Target, the Cor protein of Enterobacterales: MKMINAAAVVLVSLMASGCASNTPPLCYNEAVVMKNRVSVPVFGIRKPVSTTEYLSGGSFGYQWVERSAFTDTSACDRLPVTE

Starting minibinder, 63 residues: PSAFEESEKILSELIERLAEKDPVEAFFIYIEYQRIKKKKDKDQIEKLRKLIILILELLEQSN

This is the structural model for those sequences.
């Protein structure tokens, strides 16, 4: 009977479909906006010239943001450049 | 007050309101606002007004 083989194919298909959509953040930076503390999820780290930039995620997508925009980058600074 | 100063006041109030609902979105708009201020290019008022419209749309969709 091939029911075990069919279940394996379905499981692989579901994992492949899931892998394309959602990446967890690498780390979080802290910022302050109008006296509010904000924990900003970071999905990439680069140093295009001499300053570090963080690929920051929000509801409308991702944006590279310079280090000076954050008040605490220590959690992300422990990680290597990703791009 | 000038048109730029009036737009800044409106934008600041809206950023505070957005920060209560979607802090990361508010952070991105605040960053863009700061970049507009530093550049001081000739269409800076238009750019601020576009941010105001964006926040109003985001706040409306959150209701």
């Amino acid at each position: 009977m091939k029911m075990i083989n069919a279940a394996a194919v379905v499981l692989v298909s579901l994992m492949a479909s899931g892998c394309a959509s959602n990446t967890p953040p690498l780390c979080y930076n802290e910022a302050v906006v109008m006296k509010n503390r904000v924990s900003v999820p970071v999905f990439g780290i680069r140093k295009p010239v001499s300053t570090t930039e963080y690929l920051s995620g929000g509801s409308f997508g991702y944006q590279w943001v310079e280090r000076s925009a954050f008040t605490d980058t220590s959690a992300c600074d422990r990680l290597p450049v990703t791009e | 007050p000038s048109a730029f100063e009036e737009s800044e006041k409106i934008l600041s109030e809206l950023i505070e309101r957005l920060a209560e609902k979607d802090p990361v979105e508010a952070f991105f708009i605040y960053i863009e606002y700061q970049r507009i201020k530093k550049k001081k290019d000739k269409d800076q008022i238009e750019k601020l007004r576009k941010l105001i419209i964006l926040i109003l749309e985001l706040l409306e969709q959150s209701n």

The site spanned the target's strands and adjoining loops. Binder Phe27, on helix 2, lay in a nonpolar patch of target Ala31, Val33, Val40, Val65, Ala69 and Phe70. Binder helix 1 met target Met34, while binder Asp22 and Glu25 faced the target loop bearing Ser59 and Phe60. All structures and changes in binding were predicted, not measured.

## Step 1: P23Y/F27H

P23Y/F27H was examined first, and predicted binding was greatly diminished relative to the starting design. No reliable pose emerged. Binder Pro23 had rested on target Val38, and Phe27 in the nonpolar patch. Polar histidine plausibly suited that patch poorly, although the bulky tyrosine may also have contributed.

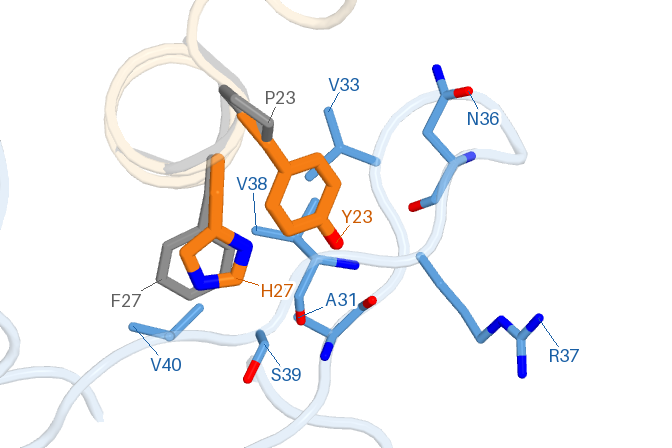
F27H/P23Y overlaid on the earlier pose, with old side chains gray, new ones orange, and target residues including Val33, Val38 and Val40 blue. These views use one predicted model apiece and draw its polar contacts as dashes; the discussion ignores those that don't recur across predictions.

## Step 2: F27Y/Y30F/R35A

By the model's reckoning, F27Y/Y30F/R35A was a far weaker binder than the starting design. It could not be placed with confidence. The replacements added a hydroxyl where Phe27 had met nonpolar surface, removed one near target Val33 and Met34, and deleted the arginine that bonded to target Gln63 and Glu66. Their effects could not be separated.

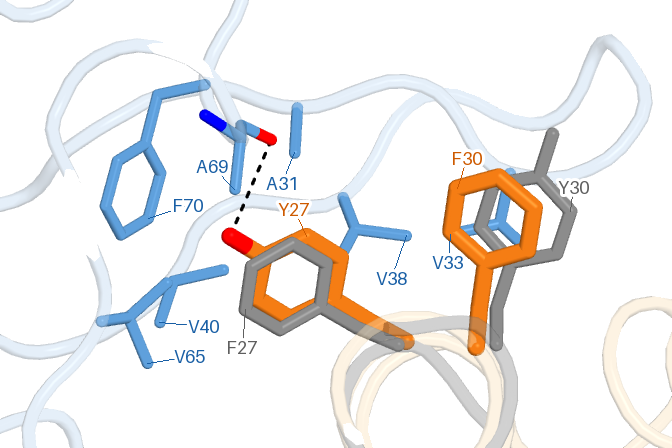
F27Y/Y30F with target Ala31, Val33, Val40 and Phe70.

## Step 3: E25F/A26Y

Compared with the starting design, E25F/A26Y was predicted to reduce affinity. The pose was uncertain. Phenylalanine could not reproduce the hydrogen bond from binder Glu25 to the target Ser59 backbone, and tyrosine may have been crowded where binder Ala26 had just grazed target Val33.

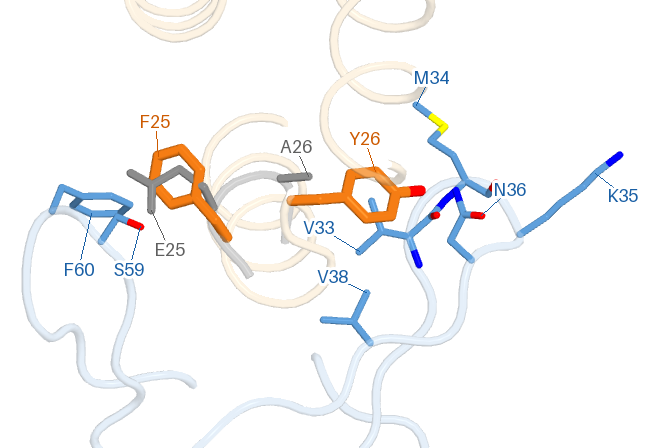
A26Y/E25F overlaid on the earlier pose, with target Val33, Ser59 and Phe60.

## Step 4: I15H/D22H/F28W

For I15H/D22H/F28W, computed affinity was lower than that of the starting design. Binder Ile15 had touched target Met34, Asp22 had hydrogen-bonded to target Ser59, and Phe28 had lain along target Ser56, Gly57, Gly58 and Gln63. With all three altered and no dependable pose, the cause remained unresolved.

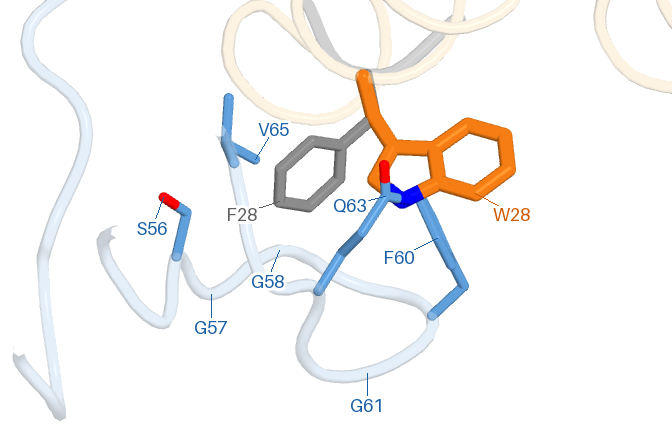
F28W overlaid on the earlier pose, with target Ser56, Gly57, Gly58 and Gln63.

## Step 5: P23I/F27W

With P23I/F27W included, the binder was expected to underperform the starting design. Binder Trp27 kept most of the nonpolar patch, trading target Ala69 for Ser56, while Ile23 only brushed target Val38. Binder Tyr30 also lost target Met34. The larger ring apparently fitted, though perhaps at the expense of neighboring contacts.

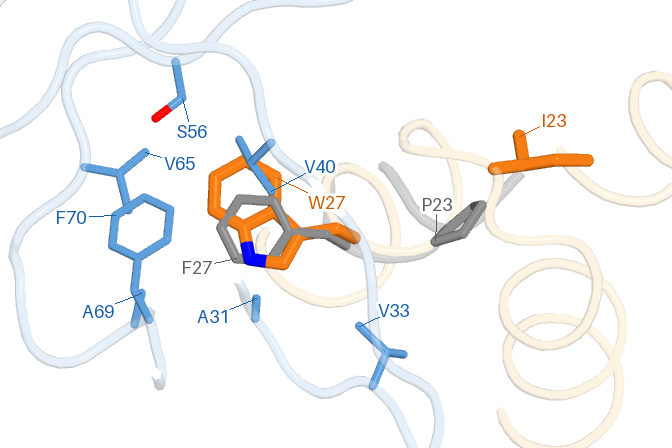
F27W/P23I with target Val33, Val40, Ser56 and Phe70, the old binder overlaid on the new pose.

## Step 6: I15T/V24S

When I15T/V24S was examined, modelled binding fell below that of the starting design. Binder Thr15 still met target Met34, but Ser24 lost the valine's contact with target Pro41 and merely skimmed Val38 and Gly57. Both smaller, more polar side chains probably buried less nonpolar surface.

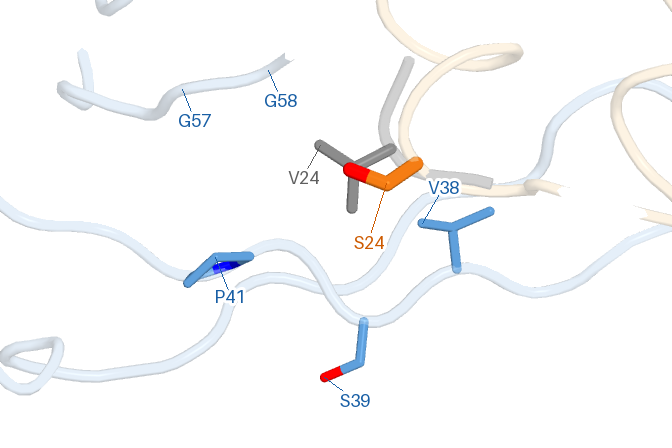
V24S with target Val38, Pro41 and Gly57.

## Step 7: E25L/F27R

The model judged E25L/F27R a much weaker binder than the starting design. No credible pose was found. Arginine would bring a charge into the target's nonpolar patch, a likely penalty, and leucine could not hydrogen-bond to target Ser59 as binder Glu25 had.

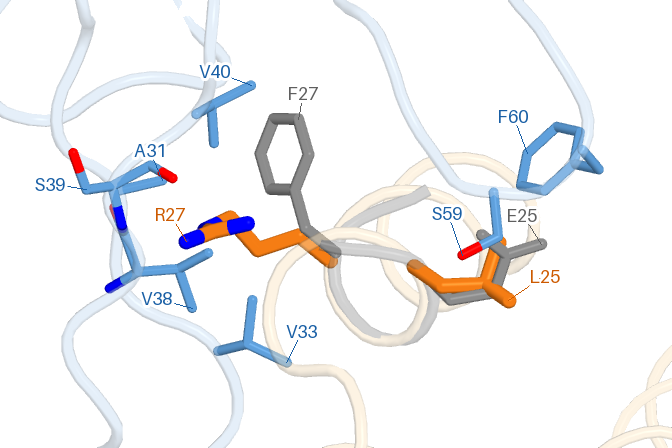
F27R/E25L overlaid on the earlier pose, with target Val33, Val40, Ser59 and Phe60.

## Step 8: F27Y/R35K

Relative to the starting design, F27Y/R35K was predicted to reduce affinity sharply. Its placement was again unreliable. Lysine retained the positive charge that had paired with target Glu66, so suspicion fell on F27Y, shared with step 2. Burying an unpaired hydroxyl is generally costly, although neither step isolated it.

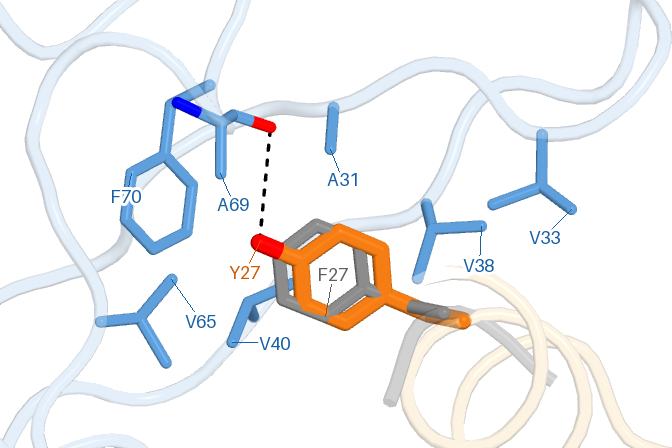
F27Y with target Ala31, Val33, Val40 and Phe70.

## Step 9: E25T/R35E

For E25T/R35E, computed affinity was similar to that of the starting design, which was retained. Binder Thr25 lost the hydrogen bond to target Ser59 and scarcely reached Phe60, while binder Glu35 put a like charge near target Glu66 in place of a salt bridge. The contacts did not explain this tolerance, which suggested that neither polar interaction was essential.

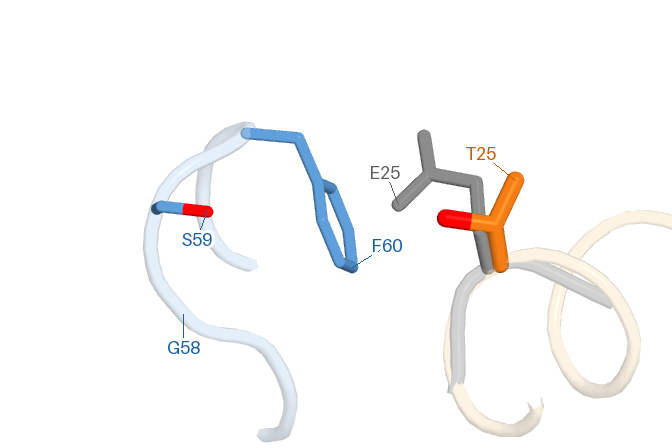
E25T with target Gly58, Ser59 and Phe60.

## Step 10: E16Q/A19L

With E16Q/A19L included, the binder was expected to outbind the starting design by a wide margin, and it became the best design so far. On helix 1, Ala19 had hardly reached target Asn36, whereas Leu19 packed against both Asn36 and Val33. Binder Gln16 kept the contact with target Met34, and Glu25 gained a hydrogen bond to the target Phe60 backbone. Leucine plausibly filled a gap beside the nonpolar patch, though the glutamine may have helped.

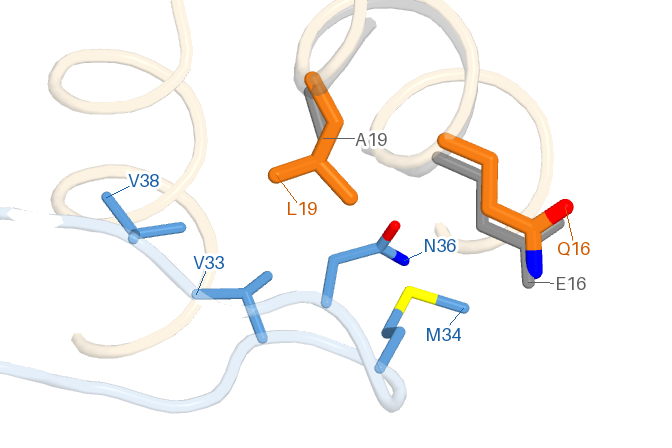
A19L/E16Q with target Val33, Met34 and Asn36.

## Step 11: S12K/I55A

S12K/I55A was examined on that new background; it enhanced predicted binding and was carried forward. Binder Lys12 lay against target Met34, as the serine had, and position 55 on helix 3 made no lasting target contact before or after. The contacts offered no clear explanation.

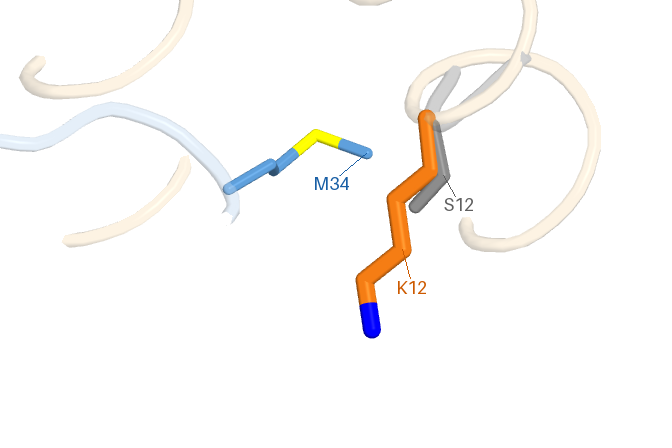
S12K with target Met34, the old binder overlaid on the new pose.

## Step 12: D22E/F27A

By the model's estimate, D22E/F27A bound far more weakly than the best design so far. The pose shifted, leaving binder Ala27 touching only target Val38 and Glu22 without the aspartate's hydrogen bond to target Ser59. A methyl group was presumably too small to occupy the nonpolar patch.

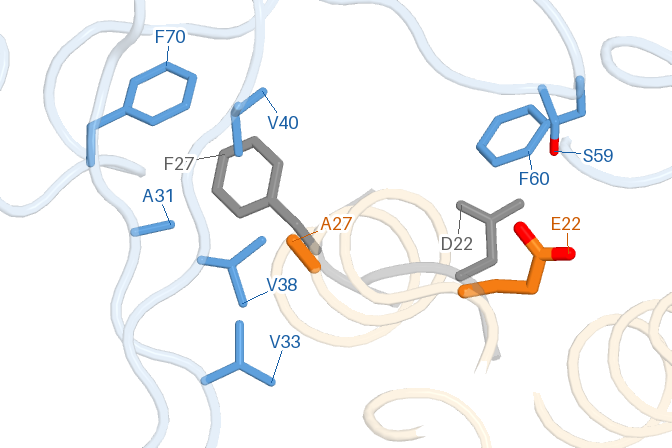
F27A/D22E with target Val33, Val38, Val40 and Ser59.

## Step 13: K12R/E25W

Compared with the best design so far, K12R/E25W was predicted to reduce affinity greatly. Binder Arg12 still met target Met34. Trp25 rested on target Gly58 and Phe60 without hydrogen-bonding to the loop, and binder Phe28 lost target Gly58. Since threonine had been tolerated at position 25, bulk may have mattered more than the missing bonds.

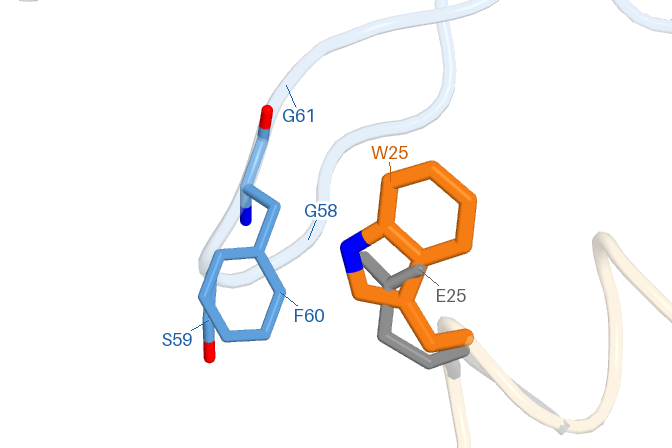
E25W with target Gly58, Ser59 and Phe60.

## Step 14: D22I/E25D/Q61M

For D22I/E25D/Q61M, computed affinity was higher than that of the best design so far, and all three replacements were kept. Ile22, in the binder's loop, exchanged a hydrogen bond for packing against target Ser59 and Phe60, while binder Asp25 hydrogen-bonded to the backbone of both. Met61, on helix 3, touched target Phe60 as the glutamine had. More nonpolar surroundings for that ring may have outweighed the loss of the hydrogen bond from binder Arg35 to target Gln63.

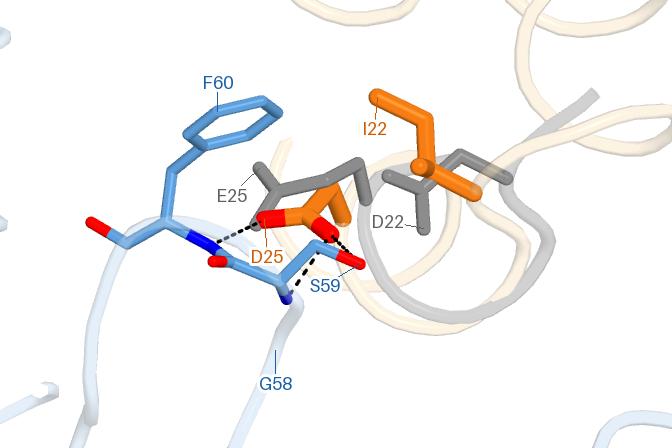
E25D/D22I with target Gly58, Ser59 and Phe60.

## Step 15: D25E/Y30F

With D25E/Y30F included, predicted binding tracked the best design so far closely, and the variant was not adopted. Binder Glu25 preserved the backbone hydrogen bonds to target Ser59 and Phe60, and Phe30 still covered target Val33 and Met34. Either acid apparently served, and the tyrosine hydroxyl seemed dispensable.

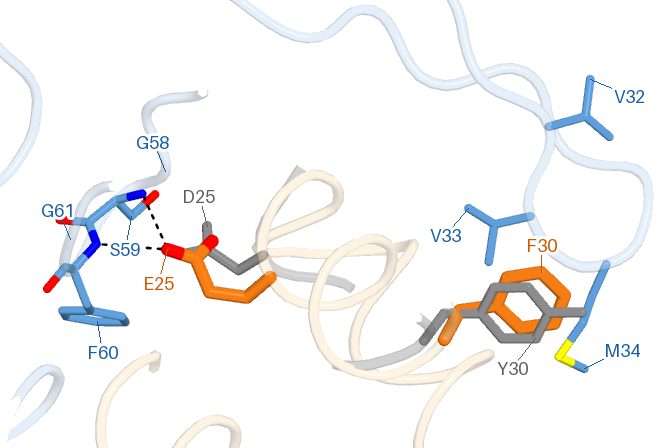
D25E/Y30F with target Val33, Met34, Ser59 and Phe60.

## Step 16: L19A/F28L/I53V

L19A/F28L/I53V was examined next, and modelled binding was diminished relative to the best design so far. Binder Ala19 kept target Asn36 but lost Val33. Leu28 gave up the phenylalanine's packing, instead touching target Gly57 and Phe60 and bonding through its backbone to Gln63. Binder position 53 had no persistent target contact, making lost packing at 19 or 28 the likelier cause.

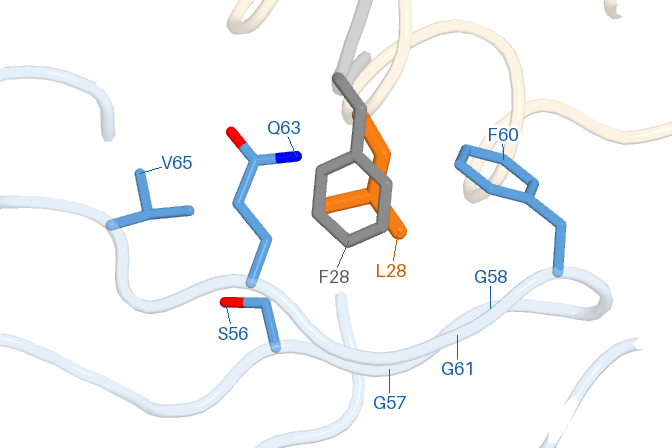
F28L with target Ser56, Gly57, Phe60 and Gln63.

## Step 17: L19H/E57L

The model rated L19H/E57L a far weaker binder than the best design so far. Binder His19 retained target Asn36 but not Val33, and Gln16 left target Met34 to hydrogen-bond with Asn36. Binder Pro23 and Met61 lost target Val38 and Phe60, respectively. This again pointed to the value of Leu19, although binder Leu57, without a stable target contact, could have acted indirectly.

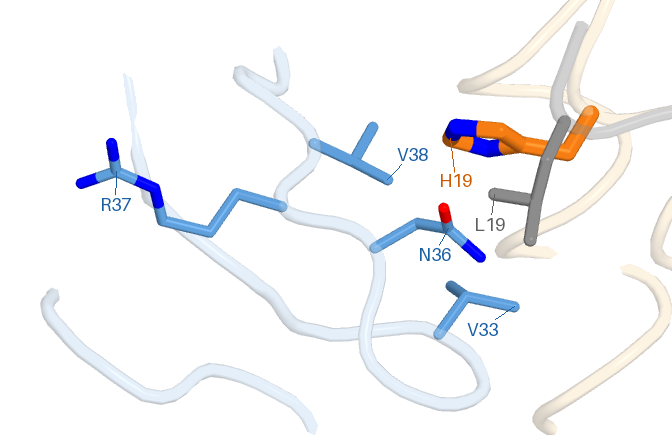
L19H with target Val33, Asn36 and Val38.

## Step 18: I22M/P23F/V24A

Against the best design so far, I22M/P23F/V24A was predicted to reduce affinity severely. The binder moved: Met22 lost target Phe60 and only grazed Ser59, Ala24 gave up packing against target Val40 and Gly58, and Phe23 remained on target Val38. Together, the replacements may have disturbed how the start of helix 2 was seated.

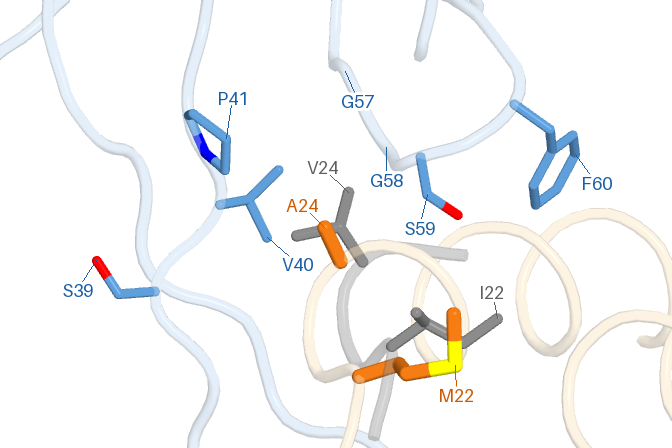
V24A/I22M with target Val40, Gly58, Ser59 and Phe60.

## Final design and site preferences

The best design overall came from step 14. It carried S12K/E16Q/A19L/D22I/E25D/I55A/Q61M and was predicted to bind far better than the starting design, with a confidently modelled interface.

Final sequence: PSAFEESEKILKELIQRLLEKIPVDAFFIYIEYQRIKKKKDKDQIEKLRKLIILALELLEMSN

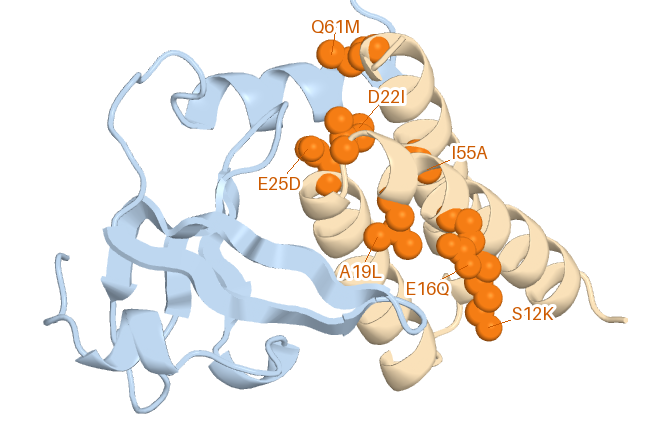
The final complex, with the target pale blue, the binder pale orange and side chains differing from the start as orange spheres.

The predictions favored a largely nonpolar interface centered on binder Phe27, in the target patch around Val33, Val40 and Phe70. Around it they favored Leu19 against target Val33 and Asn36, Phe28 along target Ser56 and Gly58, an aromatic ring at 30 over target Met34, and Pro23 and Val24 against target Val38 and Val40. At the target's Ser59–Phe60 loop, they favored an acid at binder position 25 to accept backbone hydrogen bonds, with Ile22 and Met61 beside the ring. The salt bridge from binder Arg35 appeared less important.

The predictions disfavored variants with polar, charged, smaller or larger residues at binder position 27, large hydrophobic residues at 25, alanine or histidine at 19, and small residues at 24. Because replacements always came in combination, each single-position preference remained an inference.